The target is a protein of the RidA family from Pseudomonadota, and the binder is a nanobody, numbered here sequentially along its chain rather than by an antibody scheme.

Target sequence: MYTAQIPIDENGDVVAGGIEAQTRQTLDNLKHTLECANVGMDSVLQVMIYVTDRDYLKTVNQVYAEYFEAPYPNRAALVIAGLAREEMLVELVVYAAVP

Starting nanobody: QVQLVESGGGLVQAGGSLRLSCAVSGRFFSALTMGWFRQAPGKEREFVAGISAIDGRTYVADSAKGRFTISRDNAKNSVYLQMDSLKPEDTALYYCAAVYFLEWEYISDKDEYDYWGQGTQVTVSS

Backbone model:
Amino acid sequence: MYTAQIPIDENGDVVAGGIEAQTRQTLDNLKHTLECANVGMDSVLQVMIYVTDRDYLKTVNQVYAEYFEAPYPNRAALVIAGLAREEMLVELVVYAAVP
Amino acid sequence: QVQLVESGGGLVQAGGSLRLSCAVSGRFFSALTMGWFRQAPGKEREFVAGISAIDGRTYVADSAKGRFTISRDNAKNSVYLQMDSLKPEDTALYYCAAVYFLEWEYISDKDEYDYWGQGTQVTVSS
Repeated sequence: MYTAQIPIDENGDVVAGGIEAQTRQTLDNLKHTLECANVGMDSVLQVMIYVTDRDYLKTVNQVYAEYFEAPYPNRAALVIAGLAREEMLVELVVYAAVP
Repeated sequence: QVQLVESGGGLVQAGGSLRLSCAVSGRFFSALTMGWFRQAPGKEREFVAGISAIDGRTYVADSAKGRFTISRDNAKNSVYLQMDSLKPEDTALYYCAAVYFLEWEYISDKDEYDYWGQGTQVTVSS
């Protein structure tokens, strides 16, 4: 299963509150998507982390620690010039095992 | 809040061994990439060894390869540096450092680490 997760609420709006709020919303959206596929966060094999500023990675990592337990999925983090919406500070591209 | 306390330093003869310990307080210890750095008088703080939170892979500086081993015990919230075949050149103040989920490409970069201990002195006599 491949999924891209972005920091949008139920209305499709990018959430306010900066990198912490956006990271939390993106991870909540991931958790919901996995639940709809009848799997949990422990099914995640790899996470690609895209941020628009290197300074965001420390906050992303702190929030990320709340959603996963060891053993952690493989991951890579990249600083990019921008995301599809100007307000987006973070995006996750996730590979998960499904039955 | 992450707090780090090093121990196990001391005086040892060249060729000897020491084991440094780093006790880590705070939440999510298993999510911390851990590093050991050292600083000799008049020198810059330099990387010695690191262990990735992501995959548990270890990295050792060229100056310590084959002699030093880093390990972690998540049950005890502790990180260790086993130092064998010690040389006078290993004399330094040794620091434990931590950061959440640092990618392996940056594991030797001291500026990427957010949390630091006060250090433990290792003195190797000839």

The site on the target combines a helical stretch (R54, L57, K58, N61, Q62, Y64, A65, E66), the following loop (F68 to Y72) and strand residues R75 and A77. Residues in this range belong to the target throughout, apart from the nanobody's own I54.

At the start, the nanobody's CDR1 lies against A65, E66 and Y72, and its I54 in CDR2 touches R75. CDR3 supplies Y100 and F101, which pack around N61 and A65, and acidic residues that pair with R54, K58 and R75. Each variant is built on the incumbent, the best design so far, and compared with it. All structures and effects on binding come from a prediction model, and none has been measured.

## Positions 28 and 31

What does F28I+A31V do in CDR1? Predicted affinity decreases sharply. In the starting design, F28 rests on the target's A65 and E66, and the backbone of A31 hydrogen-bonds to Y72. The variant cannot be placed on the target with confidence. Both new side chains branch close to the backbone, which may be awkward here, but their effects cannot be separated.

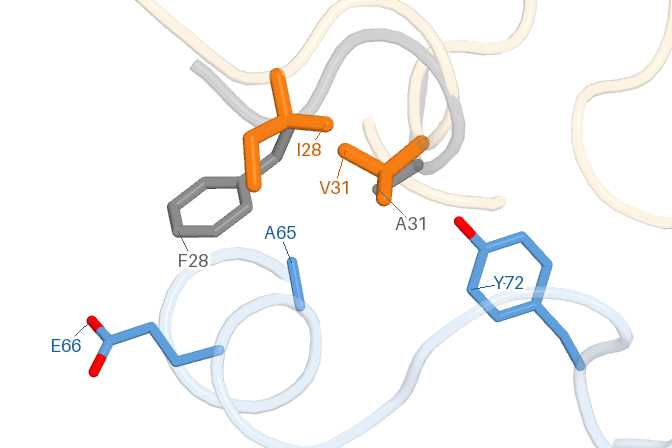
F28I and A31V near the target's A65, E66 and Y72, with old side chains in gray, new ones in orange and target residues in blue. These views use one predicted model apiece and draw its polar contacts as dashes; the discussion ignores those that don't recur across predictions.

## Positions 101, 103 and 106

How does F101W+E103I+Y106E fare in CDR3? It is predicted to bind far more weakly, with no reliable pose. F101 sits among the target's N61, Y64, A65, Y72 and R75, E103 forms a salt bridge with R75, and Y106 grazes R54. Isoleucine cannot keep that salt bridge, which is one plausible cause, though any of the three replacements could contribute.

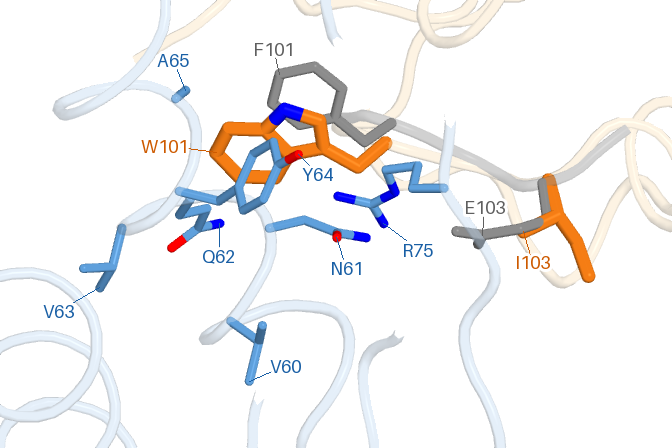
F101W and E103I, with the variant laid onto the earlier design's pose, near the target's N61, Y64, A65 and R75.

## Position 31

What happens with A31Y? Predicted binding is greatly reduced, and the model finds no convincing complex. With its backbone bonded to the target's Y72, A31 lies very close to the target's loop, so there is probably little room for anything much larger than its methyl group. That would also fit the earlier variant containing valine.

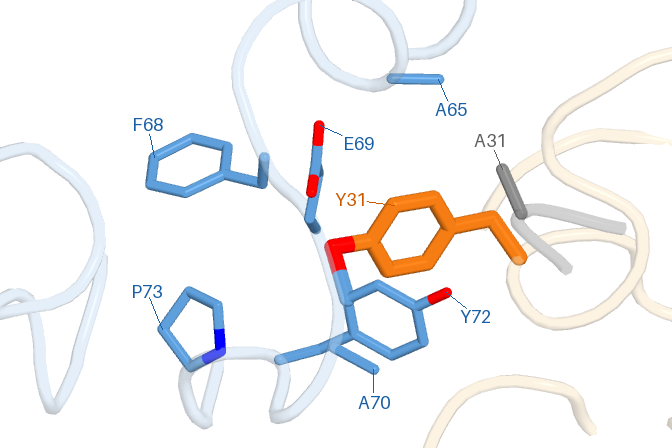
A31Y beside the target's A65, A70 and Y72.

## Positions 28, 30 and 99

Where does F28L+S30Q+V99E leave the design? Predicted affinity increases, and this variant becomes the incumbent. L28 keeps the contact with A65 but gives up E66. Q30 trades serine's hydrogen bond to Y72 for packing on A70, while E99 settles against K58, which valine only brushed.

Elsewhere, the nanobody's A31 now packs on Y72 and its Y106 hydrogen-bonds to R54. Longer side chains at 30 and 99 may reach the target better, but no single replacement can claim the gain.

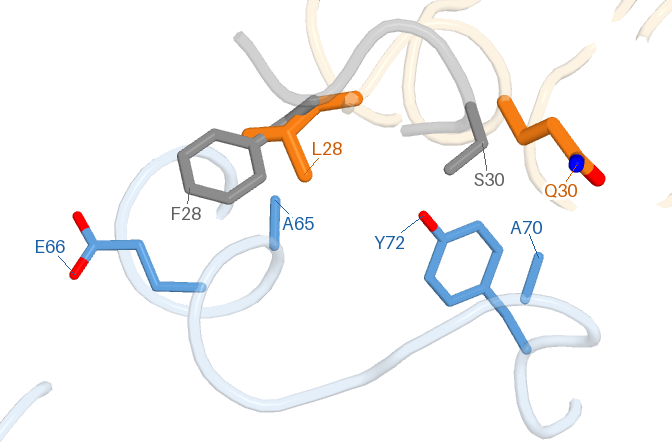
F28L and S30Q near the target's A65, E66, A70 and Y72.

## Positions 100 and 106

What is the effect of Y100N+Y106L? The modelled interface deteriorates. N100 retains the backbone hydrogen bond to N61 and the packing on N61 and Q62, but no longer reaches A65. L106 loses tyrosine's hydrogen bond and packing with R54, and A31 slips off Y72. Leucine has no polar group to offer an arginine, which may explain part of the decline.

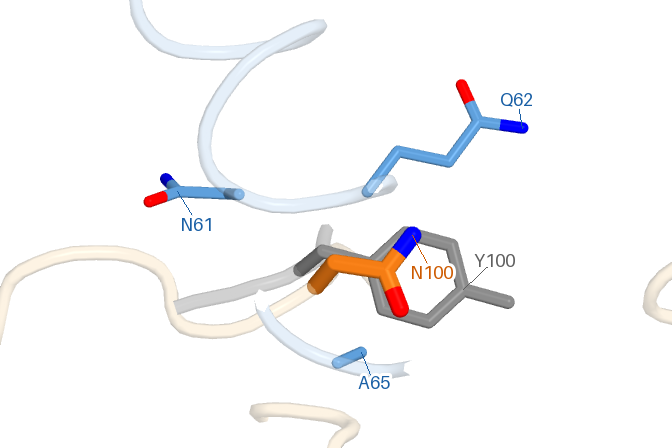
Y100N beside the target's N61, Q62 and A65.

## Positions 101 and 111

How does F101L+D111Y compare? Predicted binding is essentially unchanged, so the incumbent stays. L101 touches the same target residues as phenylalanine and adds a backbone hydrogen bond to R75. Y111 makes a backbone hydrogen bond to K58, which D111 hardly touched, and L28 reaches E66.

Against that, the nanobody's Q30, A31 and Y106 lose their packing on A70, packing on Y72 and hydrogen bond to R54, respectively. Gains and losses seem to cancel.

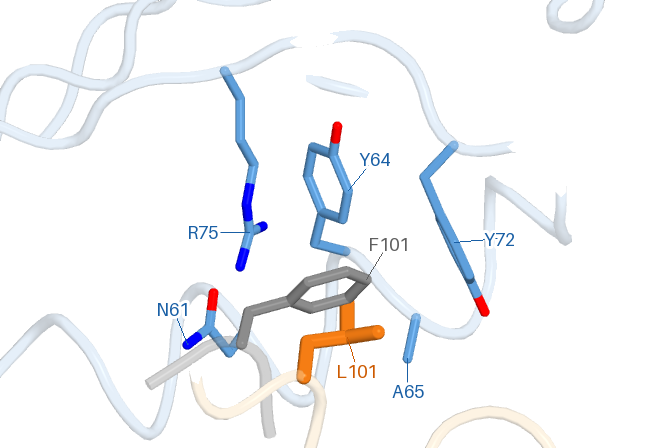
F101L among the target's N61, Y64, A65, Y72 and R75.

## Positions 54 and 101

What comes of I54P+F101I? Predicted affinity is much lower, and no dependable pose emerges. The nanobody's I54 packed on the target's R75, which F101 also touches. Proline could distort CDR2, or isoleucine could fit poorly in place of the ring, and this pair alone cannot tell us which.

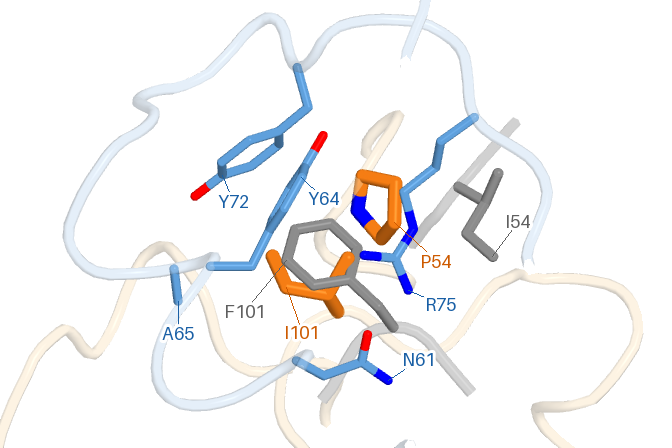
I54P and F101I near the target's N61, Y64, A65, Y72 and R75.

## Position 101

What about F101I by itself? It too is predicted to bind far more weakly, again without a trustworthy pose, so the proline is not needed to explain the previous loss. Leucine has the same atoms as isoleucine and kept the contacts here. Shape therefore seems to matter: a branch right next to the backbone may stop the side chain from settling among Y64, Y72 and their neighbours.

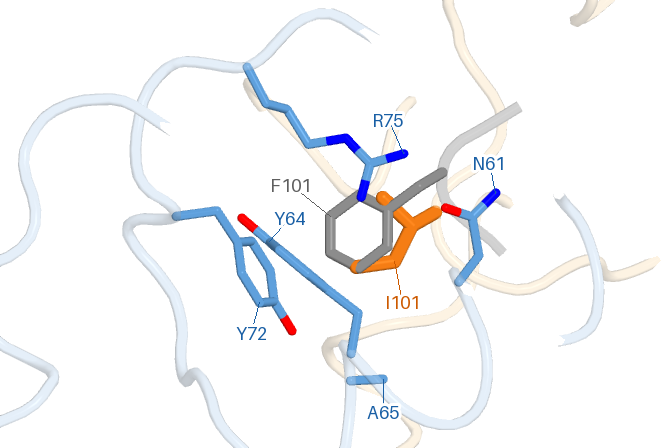
F101I among the target's N61, Y64, A65, Y72 and R75.

## Positions 101 and 112

What does F101L+E112R bring? Predicted binding is reduced. L101 keeps most of phenylalanine's packing but loses R75. Where E112 formed a salt bridge with the target's R54, R112 now puts one positive charge beside another. Q30, A31 and Y106 also lose the same interactions as in the earlier leucine variant. Since that variant held level, charge repulsion is the likelier cause here.

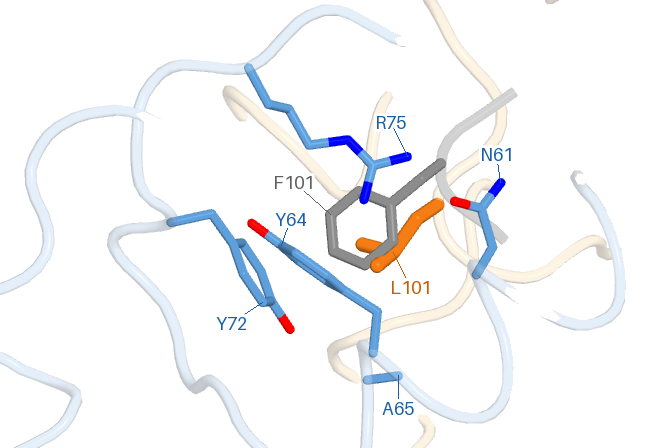
F101L beside the target's N61, Y64, A65, Y72 and R75.

## Position 106

How does the interface respond to Y106D? Predicted affinity stays about the same, and the replacement is not kept. Tyrosine's hydrogen bond and packing with R54 give way to a salt bridge, while A31 loses its packing on Y72. Aspartate suits the arginine, but an exposed charge pair competes with water and may be worth no more than what it replaces.

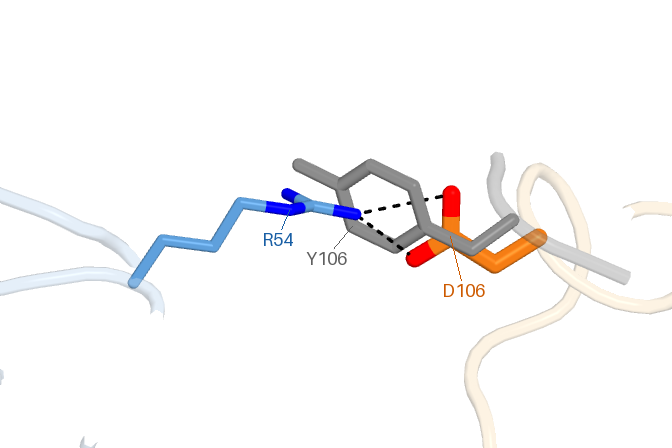
Y106D beside the target's R54.

## Position 102

What follows from L102D? Predicted affinity falls steeply, and the nanobody has no well-defined position on the target. L102 makes no lasting contact with the target, so contacts do not explain this. The leucine may support the shape of CDR3 between F101 and E103.

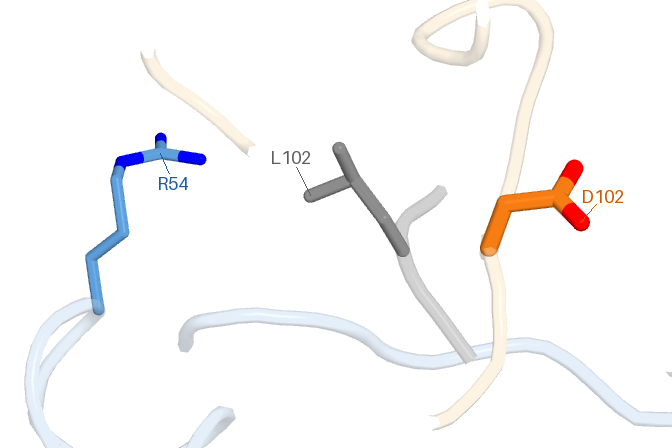
L102D shown with the target's R54.

## Positions 101 and 112 again

How does F101Y+E112S turn out? The modelled interface deteriorates badly, leaving no credible pose. Tyrosine adds a hydroxyl to the ring packed among N61, Y64, A65, Y72 and R75, and serine removes the salt bridge to R54. Even arginine at 112 left the complex in place, which casts suspicion on a poorly accommodated hydroxyl, though neither replacement is tested alone.

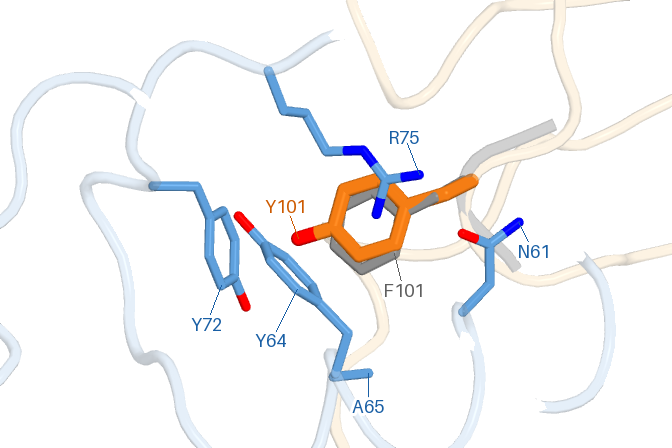
F101Y among the target's N61, Y64, A65, Y72 and R75.

## Position 100

What does Y100P do? Predicted binding is improved, making this the new incumbent. Locally there is less contact: tyrosine's backbone hydrogen bond to N61 and its packing on N61, Q62 and A65 shrink to a light touch on N61 and A65. E112 also loses its salt bridge with R54, and D114 its packing on K58.

However, the nanobody's R27 now hydrogen-bonds to the backbone of A65 and F68, and E99 to Q62. Removing the bulky ring may let the binder reseat itself, bringing CDR1 into better reach of the target.

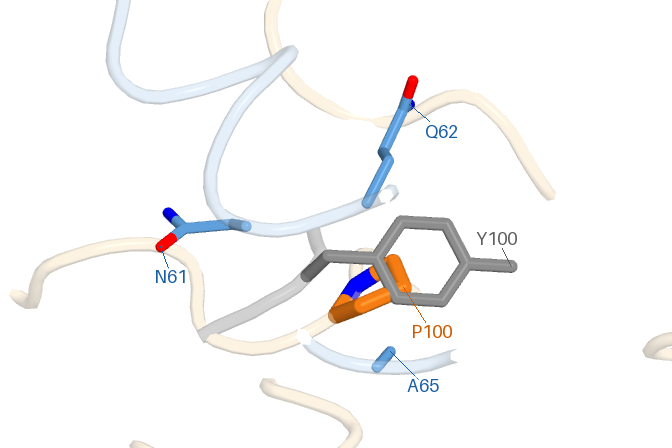
Y100P beside the target's N61, Q62 and A65.

## Position 102 again

What is the result of L102G? Predicted affinity is lower. The leucine only skims N61 and glycine has no stable contact, while the nanobody's I54 regains its packing on R75. Such small shifts hardly account for the decline. As with aspartate, the cost may lie within CDR3, which glycine would make more flexible.

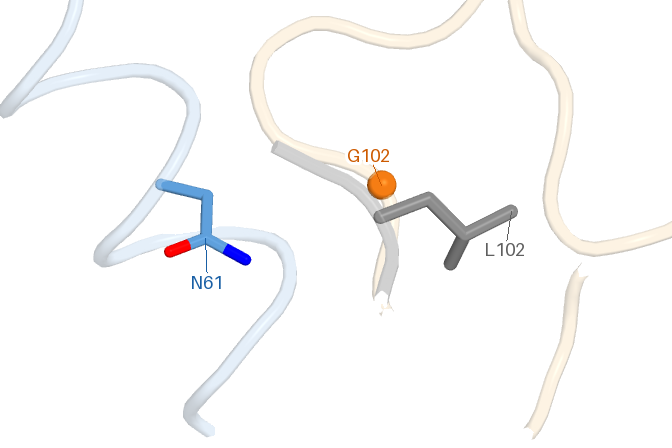
L102G near the target's N61.

## Positions 101 and 106

How does F101I+Y106K perform on this incumbent? Predicted binding is drastically reduced, and no pose can be trusted. F101 had its usual packing plus a backbone hydrogen bond to N61, and Y106 hydrogen-bonded to R54. Lysine could repel that arginine, but isoleucine at 101 has already caused a loss of this size alone.

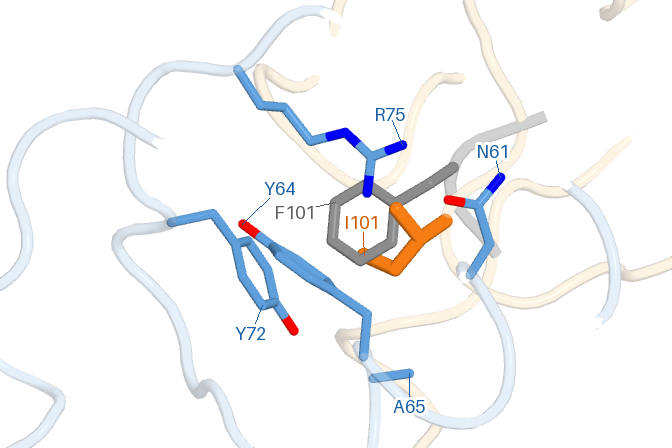
F101I near the target's N61, Y64, A65, Y72 and R75.

## Positions 99, 102 and 103

What happens with E99W+L102G+E103D? The variant is predicted to bind much more weakly, with its placement unresolved. In the incumbent, E99 hydrogen-bonds to Q62 and L102 skims N61. E103 packs on L57, hydrogen-bonds to N61 and pairs with R75.

Aspartate keeps the charge but may be too short, and tryptophan may crowd the target's helix. L102G alone cost less, so one or both probably add to the damage.

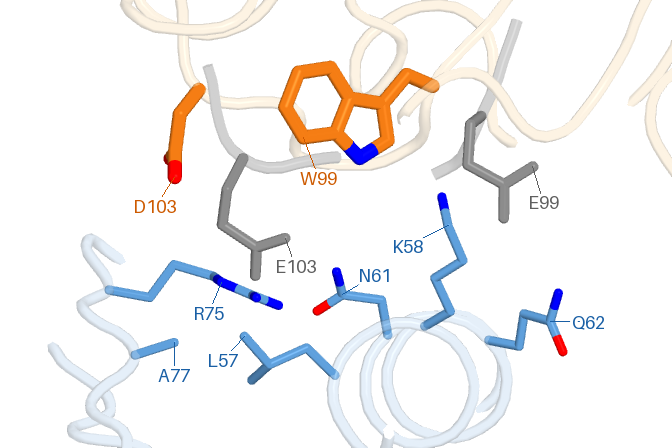
E99W and E103D near the target's L57, K58, N61, Q62 and R75.

## Positions 32 and 100

What does L32F+P100L change? Predicted affinity is higher, and the variant takes over as incumbent. L100 restores the backbone hydrogen bond to N61 and the packing on N61, Q62 and A65, and E112 recovers its salt bridge with R54. E99's bond to Q62, F101's backbone bond to N61 and E103's packing on L57 are lost.

Leucine may cover the helix better than proline with less bulk than tyrosine. Neither residue at 32 holds a contact with the target, but an indirect contribution from F32 remains possible.

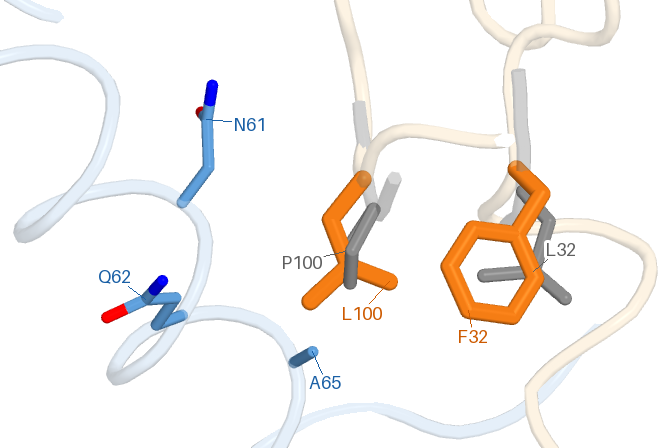
L32F and P100L, with the target's N61, Q62 and A65.

## Positions 99 and 101

How does E99V+F101W fare? The modelled interface improves, and both replacements are kept. Position 99 returns to its original valine, touching K58 as lightly as the glutamate now does. W101 preserves the packing on N61, Y64, Y72 and R75 and regains A65, while E103 gains a salt bridge with R54.

The larger ring plausibly fills this patch more completely, although its effect is not isolated. Tryptophan's earlier failure may thus reflect its companions, E103I and Y106E, or the different surrounding sequence.

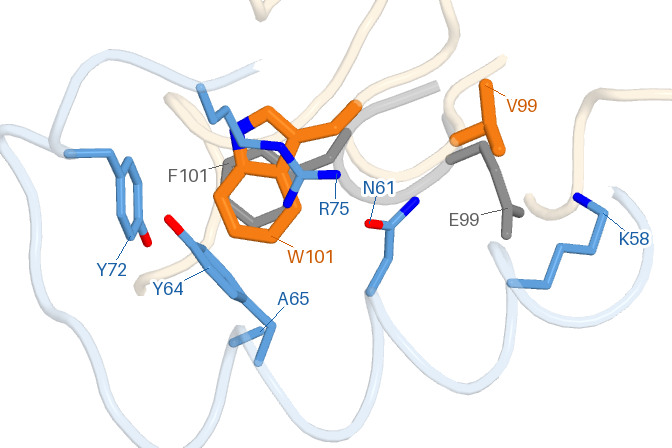
E99V and F101W near the target's K58, N61, Y64, A65, Y72 and R75.

## What the target wants

This last variant is the best overall. It carries F28L+S30Q+L32F+Y100L+F101W, has a confidently modelled interface and is predicted to bind far more tightly than the start.

Final nanobody: QVQLVESGGGLVQAGGSLRLSCAVSGRLFQAFTMGWFRQAPGKEREFVAGISAIDGRTYVADSAKGRFTISRDNAKNSVYLQMDSLKPEDTALYYCAAVLWLEWEYISDKDEYDYWGQGTQVTVSS

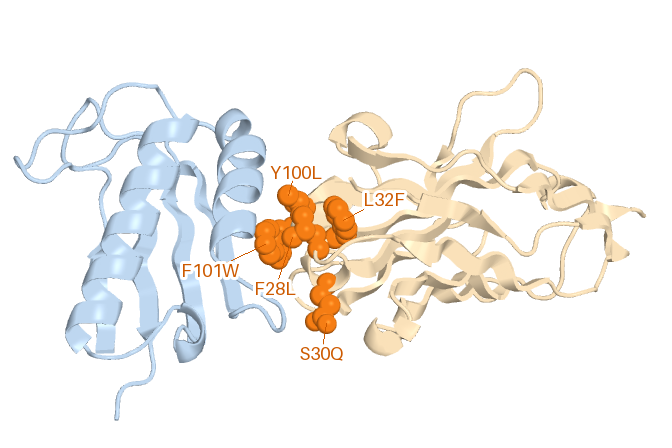
The whole final complex, with the target in pale blue, the binder in pale orange and side chains that differ from the start as orange spheres.

At the centre, the predictions favor a large hydrophobic side chain at binder position 101, against the target's N61, Y64, A65, Y72 and R75. Tryptophan appears in the best design, phenylalanine also serves, and leucine is tolerated. Beside it they favor leucine at 100, packing on N61 and Q62, and leucine at 102, probably for loop structure.

For the target's R54 and K58, they favor acidic partners at binder positions 103, 112 and 114, with tyrosine or aspartate at 106. In CDR1, they favor R27 bonding to the backbone of A65 and F68 and pairing with E69, Q30 lying on A70 and Y72, and a small A31 against Y72.

The predictions argue against bulk at 31, isoleucine at 101, and aspartate or glycine at 102. Less certainly, because these came in combinations, they also disfavor tyrosine at 101, replacing E103, and positive charge facing the target's R54.